# Mutations at the interface of a minibinder with a nucleotidyltransferase domain-containing protein

The target is a nucleotidyltransferase domain-containing protein from the TACK group.

Target sequence: MRESDKMKLKKKIGEVLERRGEIIAAYLYGSTVKGYEGKGSDIDVGLLLREDFEADVLYPARIAGEIREGCNLDQEVDVRILNMMPCRFLHQVIKEGEVILSADDEKRVKFETSVIDKYMDLKPFYDQYDEKRKERLLKCA

Starting minibinder sequence: QTYAELIQEKVKQSPDEPEAFDEMLSILFNMVMNGLSKEEVKEIFDEVDYSKFEEDPEDIKQDFLEVFEKMAQ

Folding the sequences together gives this model.
Amino acid sequence: MRESDKMKLKKKIGEVLERRGEIIAAYLYGSTVKGYEGKGSDIDVGLLLREDFEADVLYPARIAGEIREGCNLDQEVDVRILNMMPCRFLHQVIKEGEVILSADDEKRVKFETSVIDKYMDLKPFYDQYDEKRKERLLKCA
Amino acid sequence: QTYAELIQEKVKQSPDEPEAFDEMLSILFNMVMNGLSKEEVKEIFDEVDYSKFEEDPEDIKQDFLEVFEKMAQ
């Protein structure tokens, strides 16, 4: 995706989402941000919600539908709630993703700092597991 | 909801073993921050269903207990 098209997409998604009071911040991530888009590529959106908001099981799908309709998108939209995701995933969203909406900059920055700090603590264990798993896969190959 | 129930829920929702590992590690980190003892963590991990992992369940438990020891230091 060209940079100008991505900026327009982010702006349109932000306009759809800014009406909601439960969203602290929203991120665009995945293949759309990296410039890889093939047929069947999803638009990946991550939402940081207020802690006092109780999302039901259908909430992500409703937001995905609102984005797809409001932005007139042909692509599928995948929405994930970031609040309880594993640290490695959150770190990747923060590092490689782009902010769509920041309704509360202070809470967003605190969240990002916390994820980065936790990731640095966990990185040795991620590296150890990844290496051990690679060895197992080579043995089975 | 107990830690064992939380782990089981997150592991079952995970699409593969690496995501299941990331979920378990994140929850283990929370157990450390909440001050659980090694014995409490061991009892929790004794209740988990390890069918998503290719390794023997006893090896997986031992791996996570070693990670717990390192984190708790």

All structures and binding effects described here are computed estimates that have yet to be confirmed by experiment.

## Charged and aromatic side chains across the binding face

Asp22Glu in the binder, when compared with the starting design, produces much looser predicted binding. Asp22, in binder helix 2, lies against target Pro86 and Arg88 and forms a salt bridge with the arginine. The mutant cannot be placed reliably on the target. Since glutamate keeps the charge and adds only a methylene group, this site probably constrains the reach of the acid.

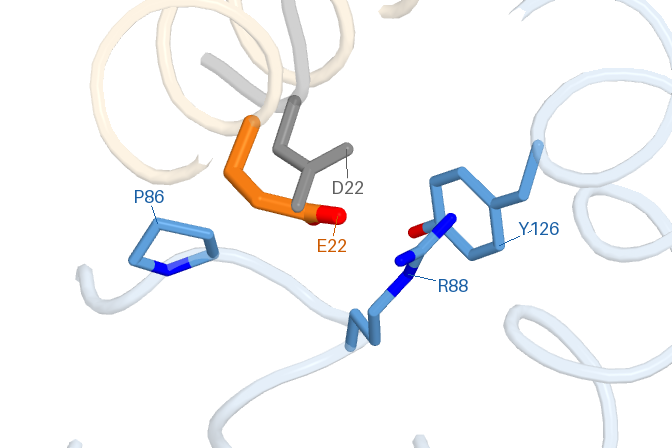
Asp22Glu beside target Pro86, Arg88 and Tyr126, with the old side chain in gray, the new one in orange and target residues in blue. In every panel, a dashed line is a polar contact in that particular model; some don't hold up in repeat predictions, and the text doesn't count them.

Against the target, the Phe21Met+Glu54Ile form is predicted to perform worse than the running best, still the starting design. Methionine in helix 2 keeps the phenylalanine's contact with target Tyr129, while isoleucine in the loop gives up a marginal one with target Arg136. Binder Glu17 also loses its hydrogen bond to Tyr129. A flexible chain may suit the tyrosine less well than a ring, but the two mutations cannot be judged separately.

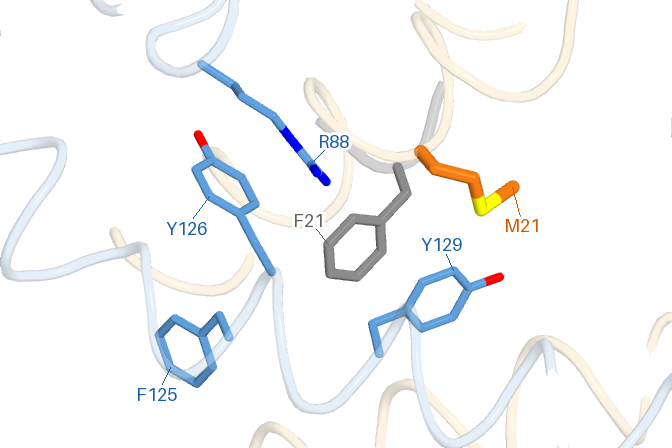
Phe21Met with target Arg88, Phe125, Tyr126 and Tyr129.

Taken as a pair, Glu17Trp+Glu55Lys appears in the model to disfavor binding strongly. Glu17, in helix 2, hydrogen-bonds to target Tyr129 and pairs with Arg133 and Arg136, while Glu55, in the loop, pairs with target Lys132 and Arg136. No dependable complex emerges, plausibly because two acids facing a basic surface give way to a bulky ring and a positive charge.

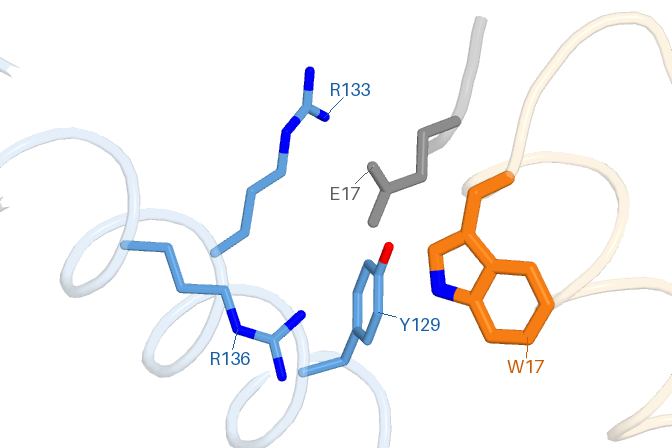
Glu17Trp with target Tyr129, Arg133 and Arg136.

The predicted outcome of Glu17Arg for engagement of the target is a loss. The mutant's position on the target is uncertain, but the reversal would put a positive side chain where glutamate pairs with target Arg133 and Arg136, making repulsion a reasonable explanation.

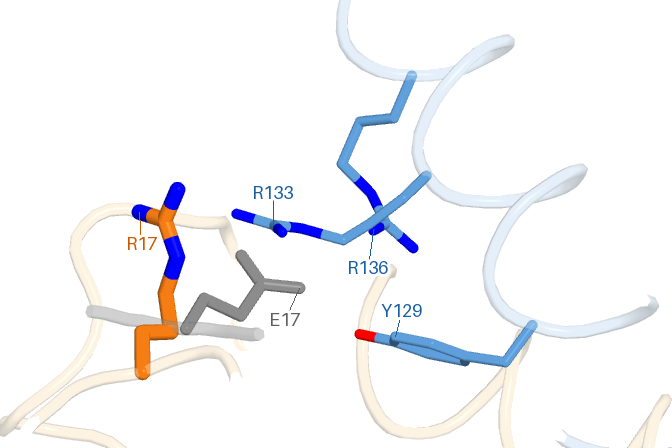
Glu17Arg with target Tyr129, Arg133 and Arg136.

Phe21Trp produces far looser computed binding than the running best. The phenylalanine rests on target Tyr129, and with tryptophan no convincing arrangement is found. Aromatic character alone is evidently insufficient, and the larger indole may not fit between the helices.

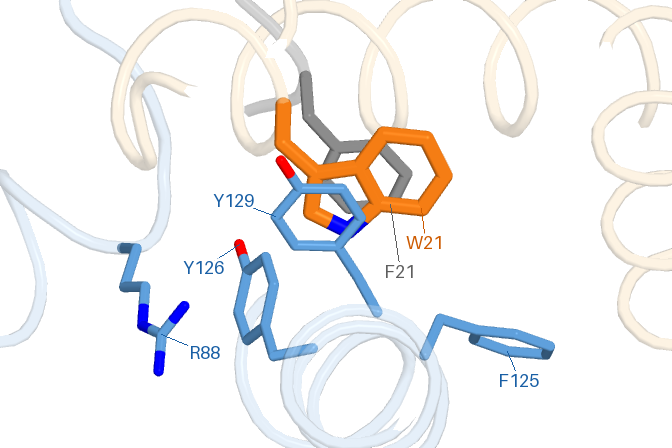
Phe21Trp with target Arg88, Phe125, Tyr126 and Tyr129.

The Asp63Gly form is expected to perform much worse than the running best. Asp63, in helix 4, makes a salt bridge with target Lys132, and the mutant has no well-defined binding mode. Glycine removes the charge and tends to destabilize helices, and either effect could contribute.

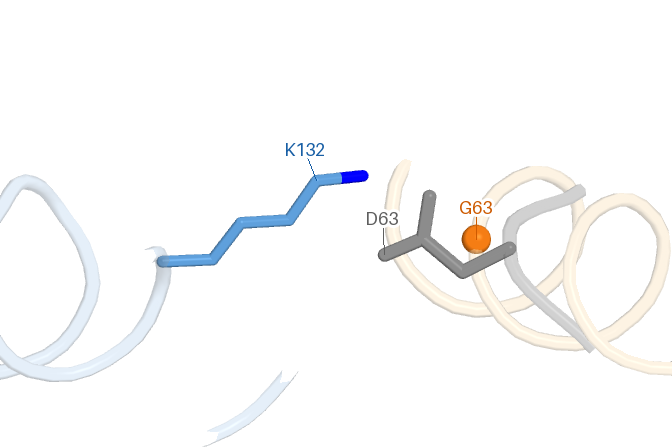
Asp63Gly with target Lys132.

## Helices 2 and 4 around target Phe125 and Arg80

Taken on its own, Lys70Gln appears to favor binding in the model, and this mutant becomes the running best. The lysine in helix 4 lies against target Phe125, whereas glutamine meets Gln128. Elsewhere, binder Glu19 gains a salt bridge with target Arg80, and binder Asp22 and Leu25 reach target Tyr126 and Tyr129, respectively. Leu25 leaves Phe125, and binder Glu17 loses its bonds to target Tyr129 and Arg133. Removing a positive charge near a basic helix may help, although the benefit could also lie in this wider rearrangement.

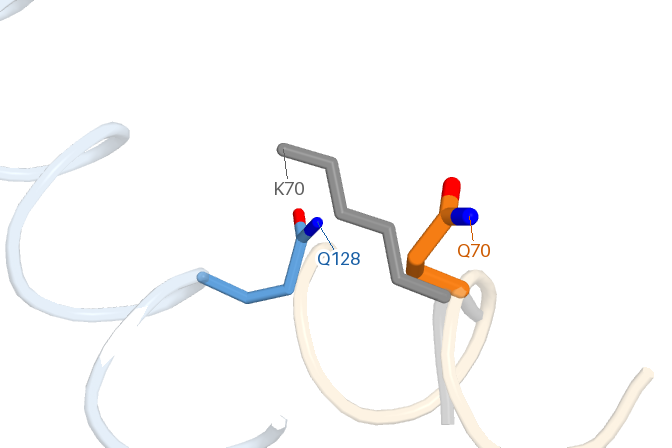
Lys70Gln with target Gln128, the old binder laid onto the new pose.

The computed outcome of Glu19Gln, made on this new background, is a large loss. Glutamine in helix 2 still touches target Pro86 but cannot keep the salt bridge to Arg80, and binder Leu28 and Val32 come away from target Phe125. Because the amide is nearly the same size as the acid, charge is probably what matters here.

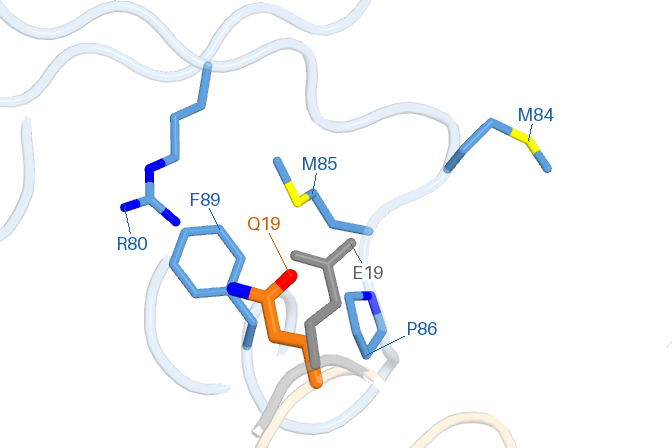
Glu19Gln with target Arg80, Met84, Met85, Pro86 and Phe89.

Glu19Val+Leu28Ile, when compared with the running best, produces much looser predicted binding. Valine holds neither target Arg80 nor Pro86, and isoleucine, further along helix 2, fails to keep the leucine's contact with target Phe125. The binder shifts, taking its Phe29 off that ring as well. The result agrees with a need for an acid at position 19, so it says little about isoleucine alone.

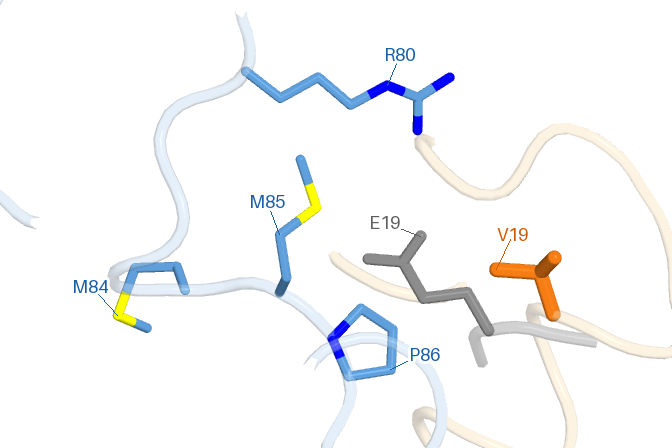
Glu19Val with target Arg80, Met84, Met85 and Pro86.

Against the target, the Phe29Leu form is modelled as performing far worse than the running best. Phe29, in helix 2, covers target Asp121, Leu122 and Phe125, whereas leucine touches Lys118 and Leu122 in a displaced complex. The bridge from binder Glu19 to target Arg80 is also lost. The broad ring seems to help seat the whole helix in a way that a smaller hydrophobic group cannot.

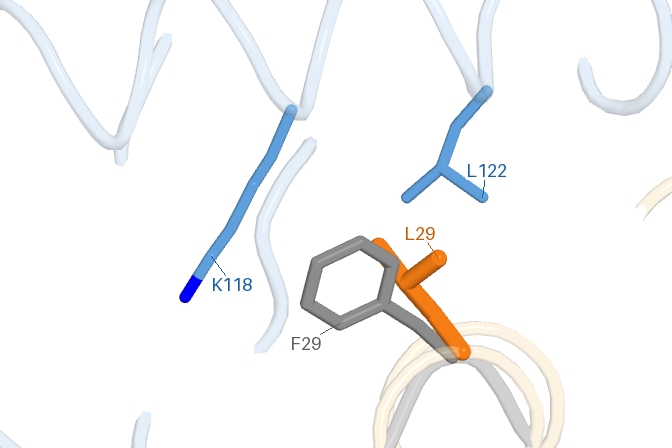
Phe29Leu with target Lys118 and Leu122, the old binder laid onto the new pose.

## The loop, helix 4 and the target's basic residues

Taken together, Asp22Val+Asp63Asn appears in the prediction to disfavor binding heavily. In the running best, Asp22 pairs with target Arg88 and touches Pro86 and Tyr126, while Asp63 now pairs with target Arg136 and touches Tyr129. Both replacements are neutral, and no trustworthy complex results. Lost charge pairing is a likely cause, although the share of each site is unknown.

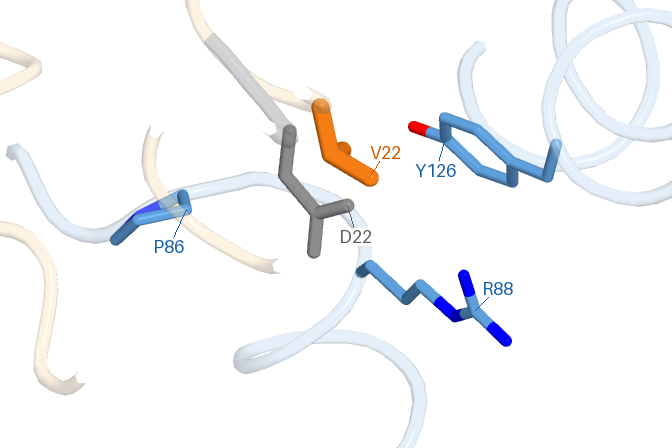
Asp22Val with target Pro86, Arg88 and Tyr126.

The outcome of Glu55Lys+Asp63Gly for engagement of the target is a large predicted loss. Glu55 now bridges target Arg133 and Arg136, so the mutations strip acidic partners from Arg136 in both the loop and helix 4. The placement is again unresolved, and Asp63Gly was already damaging by itself in the starting design.

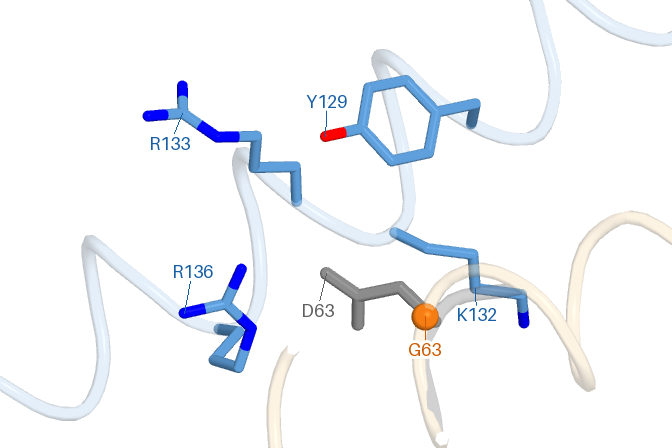
Asp63Gly with target Tyr129, Lys132, Arg133 and Arg136, the mutant laid onto the earlier design's pose.

Glu55Asp in the binder produces much looser computed binding than the running best. Aspartate retains the salt bridge to target Arg136 but not the one to Arg133. The binder moves, and its Glu19 loses target Arg80 at the other side of the interface. The extra length of glutamate appears necessary to span the arginines without displacing the binder.

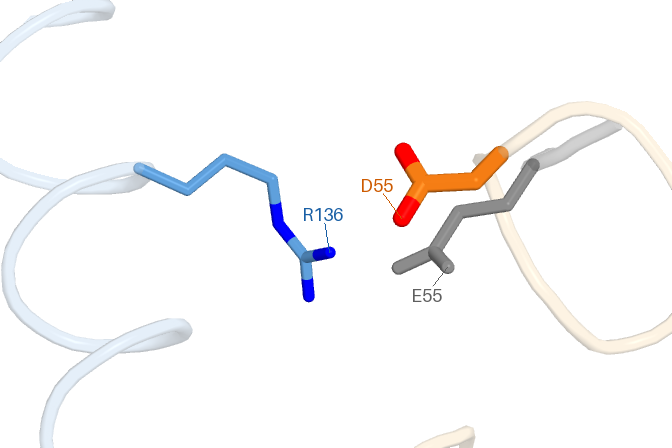
Glu55Asp with target Arg136, the old binder laid onto the new pose.

The Val67Tyr form is predicted to perform on a par with the running best and is not carried forward. Valine in helix 4 nestles against target Phe125, Gln128 and Tyr129, while tyrosine touches only Phe125. In the shifted complex, binder Glu17 bonds to target Tyr129, Arg133 and Arg136, but binder Glu19 loses target Arg80 and some helix 2 packing goes. These gains and losses may roughly cancel.

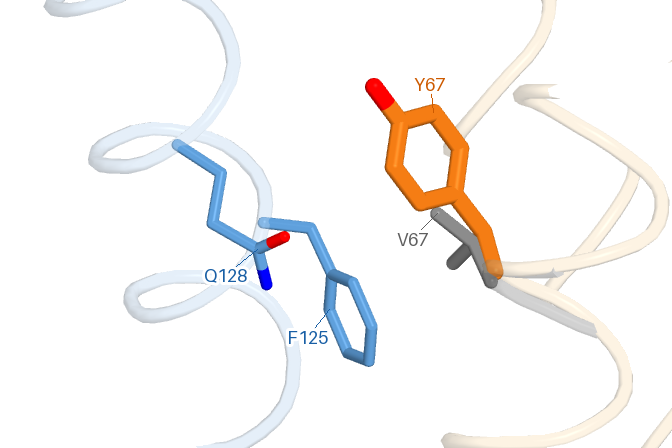
Val67Tyr with target Phe125 and Gln128, the old binder laid onto the new pose.

Taken on its own, Glu55Lys appears to disfavor binding strongly in the model. The loop would present a positive charge to target Arg133 and Arg136 in place of their acidic partner, and no reliable complex forms. This mutation could therefore suffice to explain the losses of both double mutants that contain it.

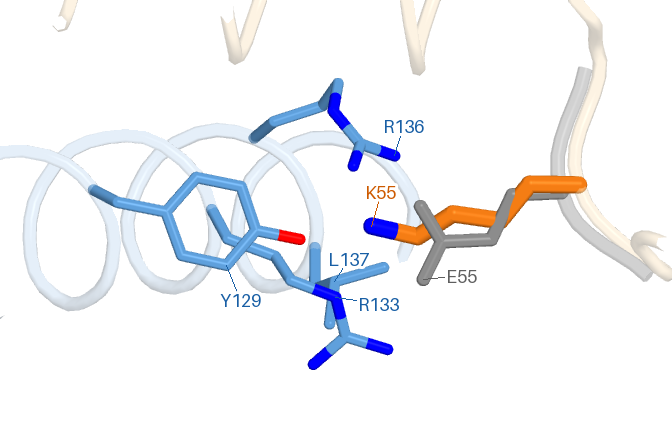
Glu55Lys with target Tyr129, Arg133, Arg136 and Leu137, the mutant laid onto the earlier design's pose.

The expected outcome of Glu55Ala is a large loss of binding. Alanine neither pairs with nor repels target Arg133 and Arg136, yet the binder's placement is still uncertain. Avoiding a positive charge is thus not enough, and the glutamate's salt bridges themselves seem to be needed.

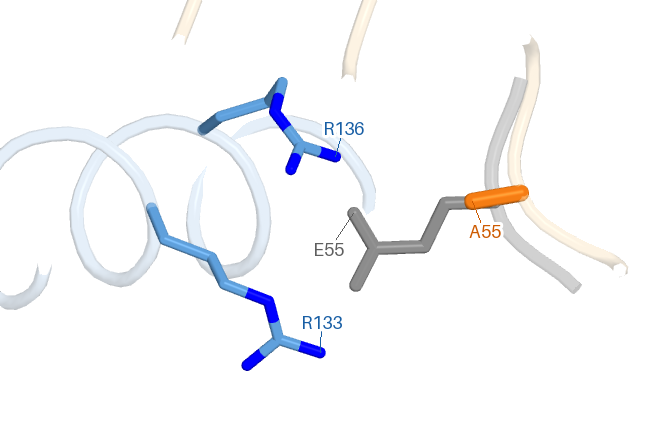
Glu55Ala with target Arg133 and Arg136, the mutant laid onto the earlier design's pose.

## The surface around target Pro86

Glu23Gln, when compared with the running best, produces looser predicted binding. Both side chains lie against target Pro86 from helix 2, so the local contacts do not explain the difference. Further away, binder Leu25 moves from target Tyr129 toward Leu122 and Phe125, and binder Asp22 and Leu28 lose target Tyr126 and Phe125, respectively.

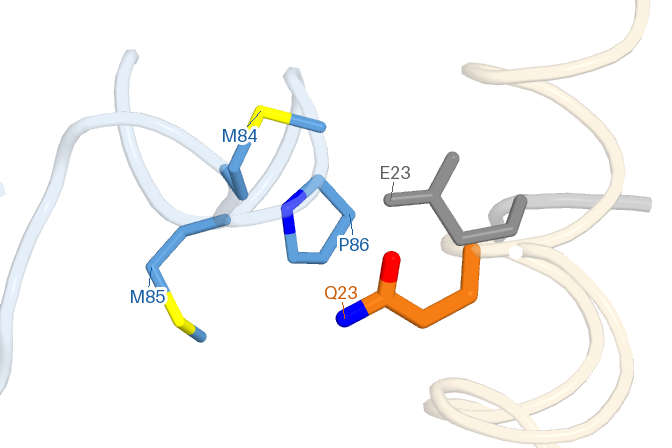
Glu23Gln with target Met84, Met85 and Pro86.

Against the target, the Ser26Asp form is computed to perform better than the running best, which it replaces. Serine in helix 2 merely touches target Leu122, whereas aspartate hydrogen-bonds to target Tyr126 and the backbone of Cys87. Binder Asp22 gives up its own contact with Tyr126. The short carboxylate probably helps by tying the helix to separate segments of the target.

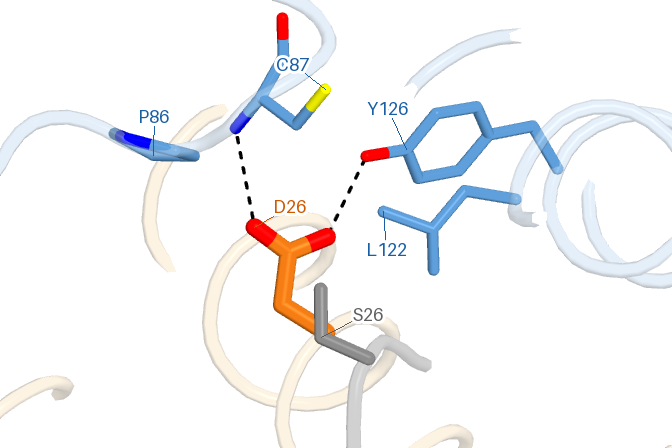
Ser26Asp with target Pro86, Cys87, Leu122 and Tyr126.

Taken as a pair, Pro15Tyr+Glu23His appears to favor binding in the prediction, and both mutations are kept. Pro15, in the loop before helix 2, only grazes target Arg80, while tyrosine lies against that strand residue and hydrogen-bonds to nearby Asp78. Histidine keeps the contact with target Pro86, extends it to Met85 and hydrogen-bonds to the backbone of Met84. Each ring offers both a flat surface and a polar group, but neither can be credited alone. Position 23 evidently need not be acidic, at least alongside Tyr15 and Asp26.

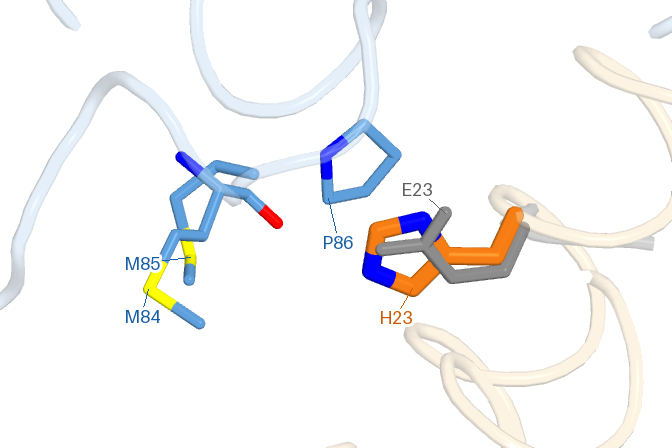
Glu23His with target Met84, Met85 and Pro86.

## What the target asks of a binder

The best design overall carries Pro15Tyr+Glu23His+Ser26Asp+Lys70Gln. It is predicted to bind far better than the starting design, and its interface is modelled with confidence.

Final minibinder sequence: QTYAELIQEKVKQSYDEPEAFDHMLDILFNMVMNGLSKEEVKEIFDEVDYSKFEEDPEDIKQDFLEVFEQMAQ

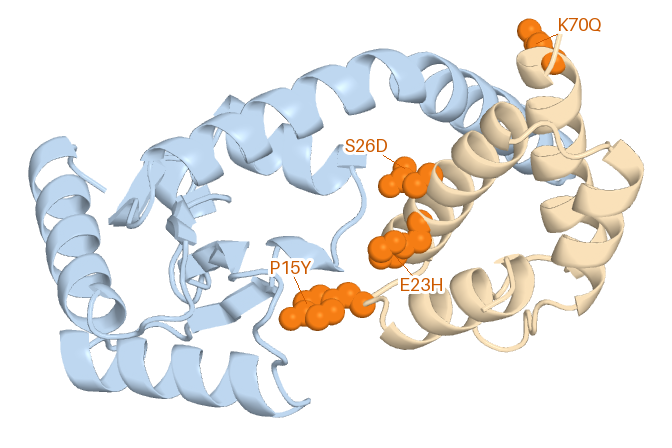
The whole final complex, with the target in pale blue, the binder in pale orange and the side chains that differ from the start as orange spheres.

The predictions favor a hydrophobic center laid over target Leu122, Phe125, Tyr126 and Tyr129. Binder Phe21, Leu25, Leu28, Phe29 and Val32 supply it from helix 2, and Phe64, Val67 and Met71 from helix 4. Phenylalanine is preferred to tryptophan at 21 and to leucine at 29, while extra bulk at 67 brings no predicted gain.

Around that center, the predictions favor acids of the appropriate length: Glu19 for target Arg80, Asp22 for Arg88, Glu55 for Arg133 and Arg136, and Asp63 for Arg136. Binder Glu66 also pairs with target Lys132, although it was never varied. Further predicted gains come from aspartate at 26, bonded to target Tyr126 and the Cys87 backbone, from glutamine in place of lysine at 70, and from Tyr15 and His23 together along the target stretch from Asp78 to Pro86.

The changes to avoid, on these predictions, are a positive charge at 17 or 55, a neutral residue at 19 or 55, glutamine at 23 and glycine at 63. Even an exchange between aspartate and glutamate is strongly disfavored at 22 and 55, where the reach of the side chain appears to matter along with its charge.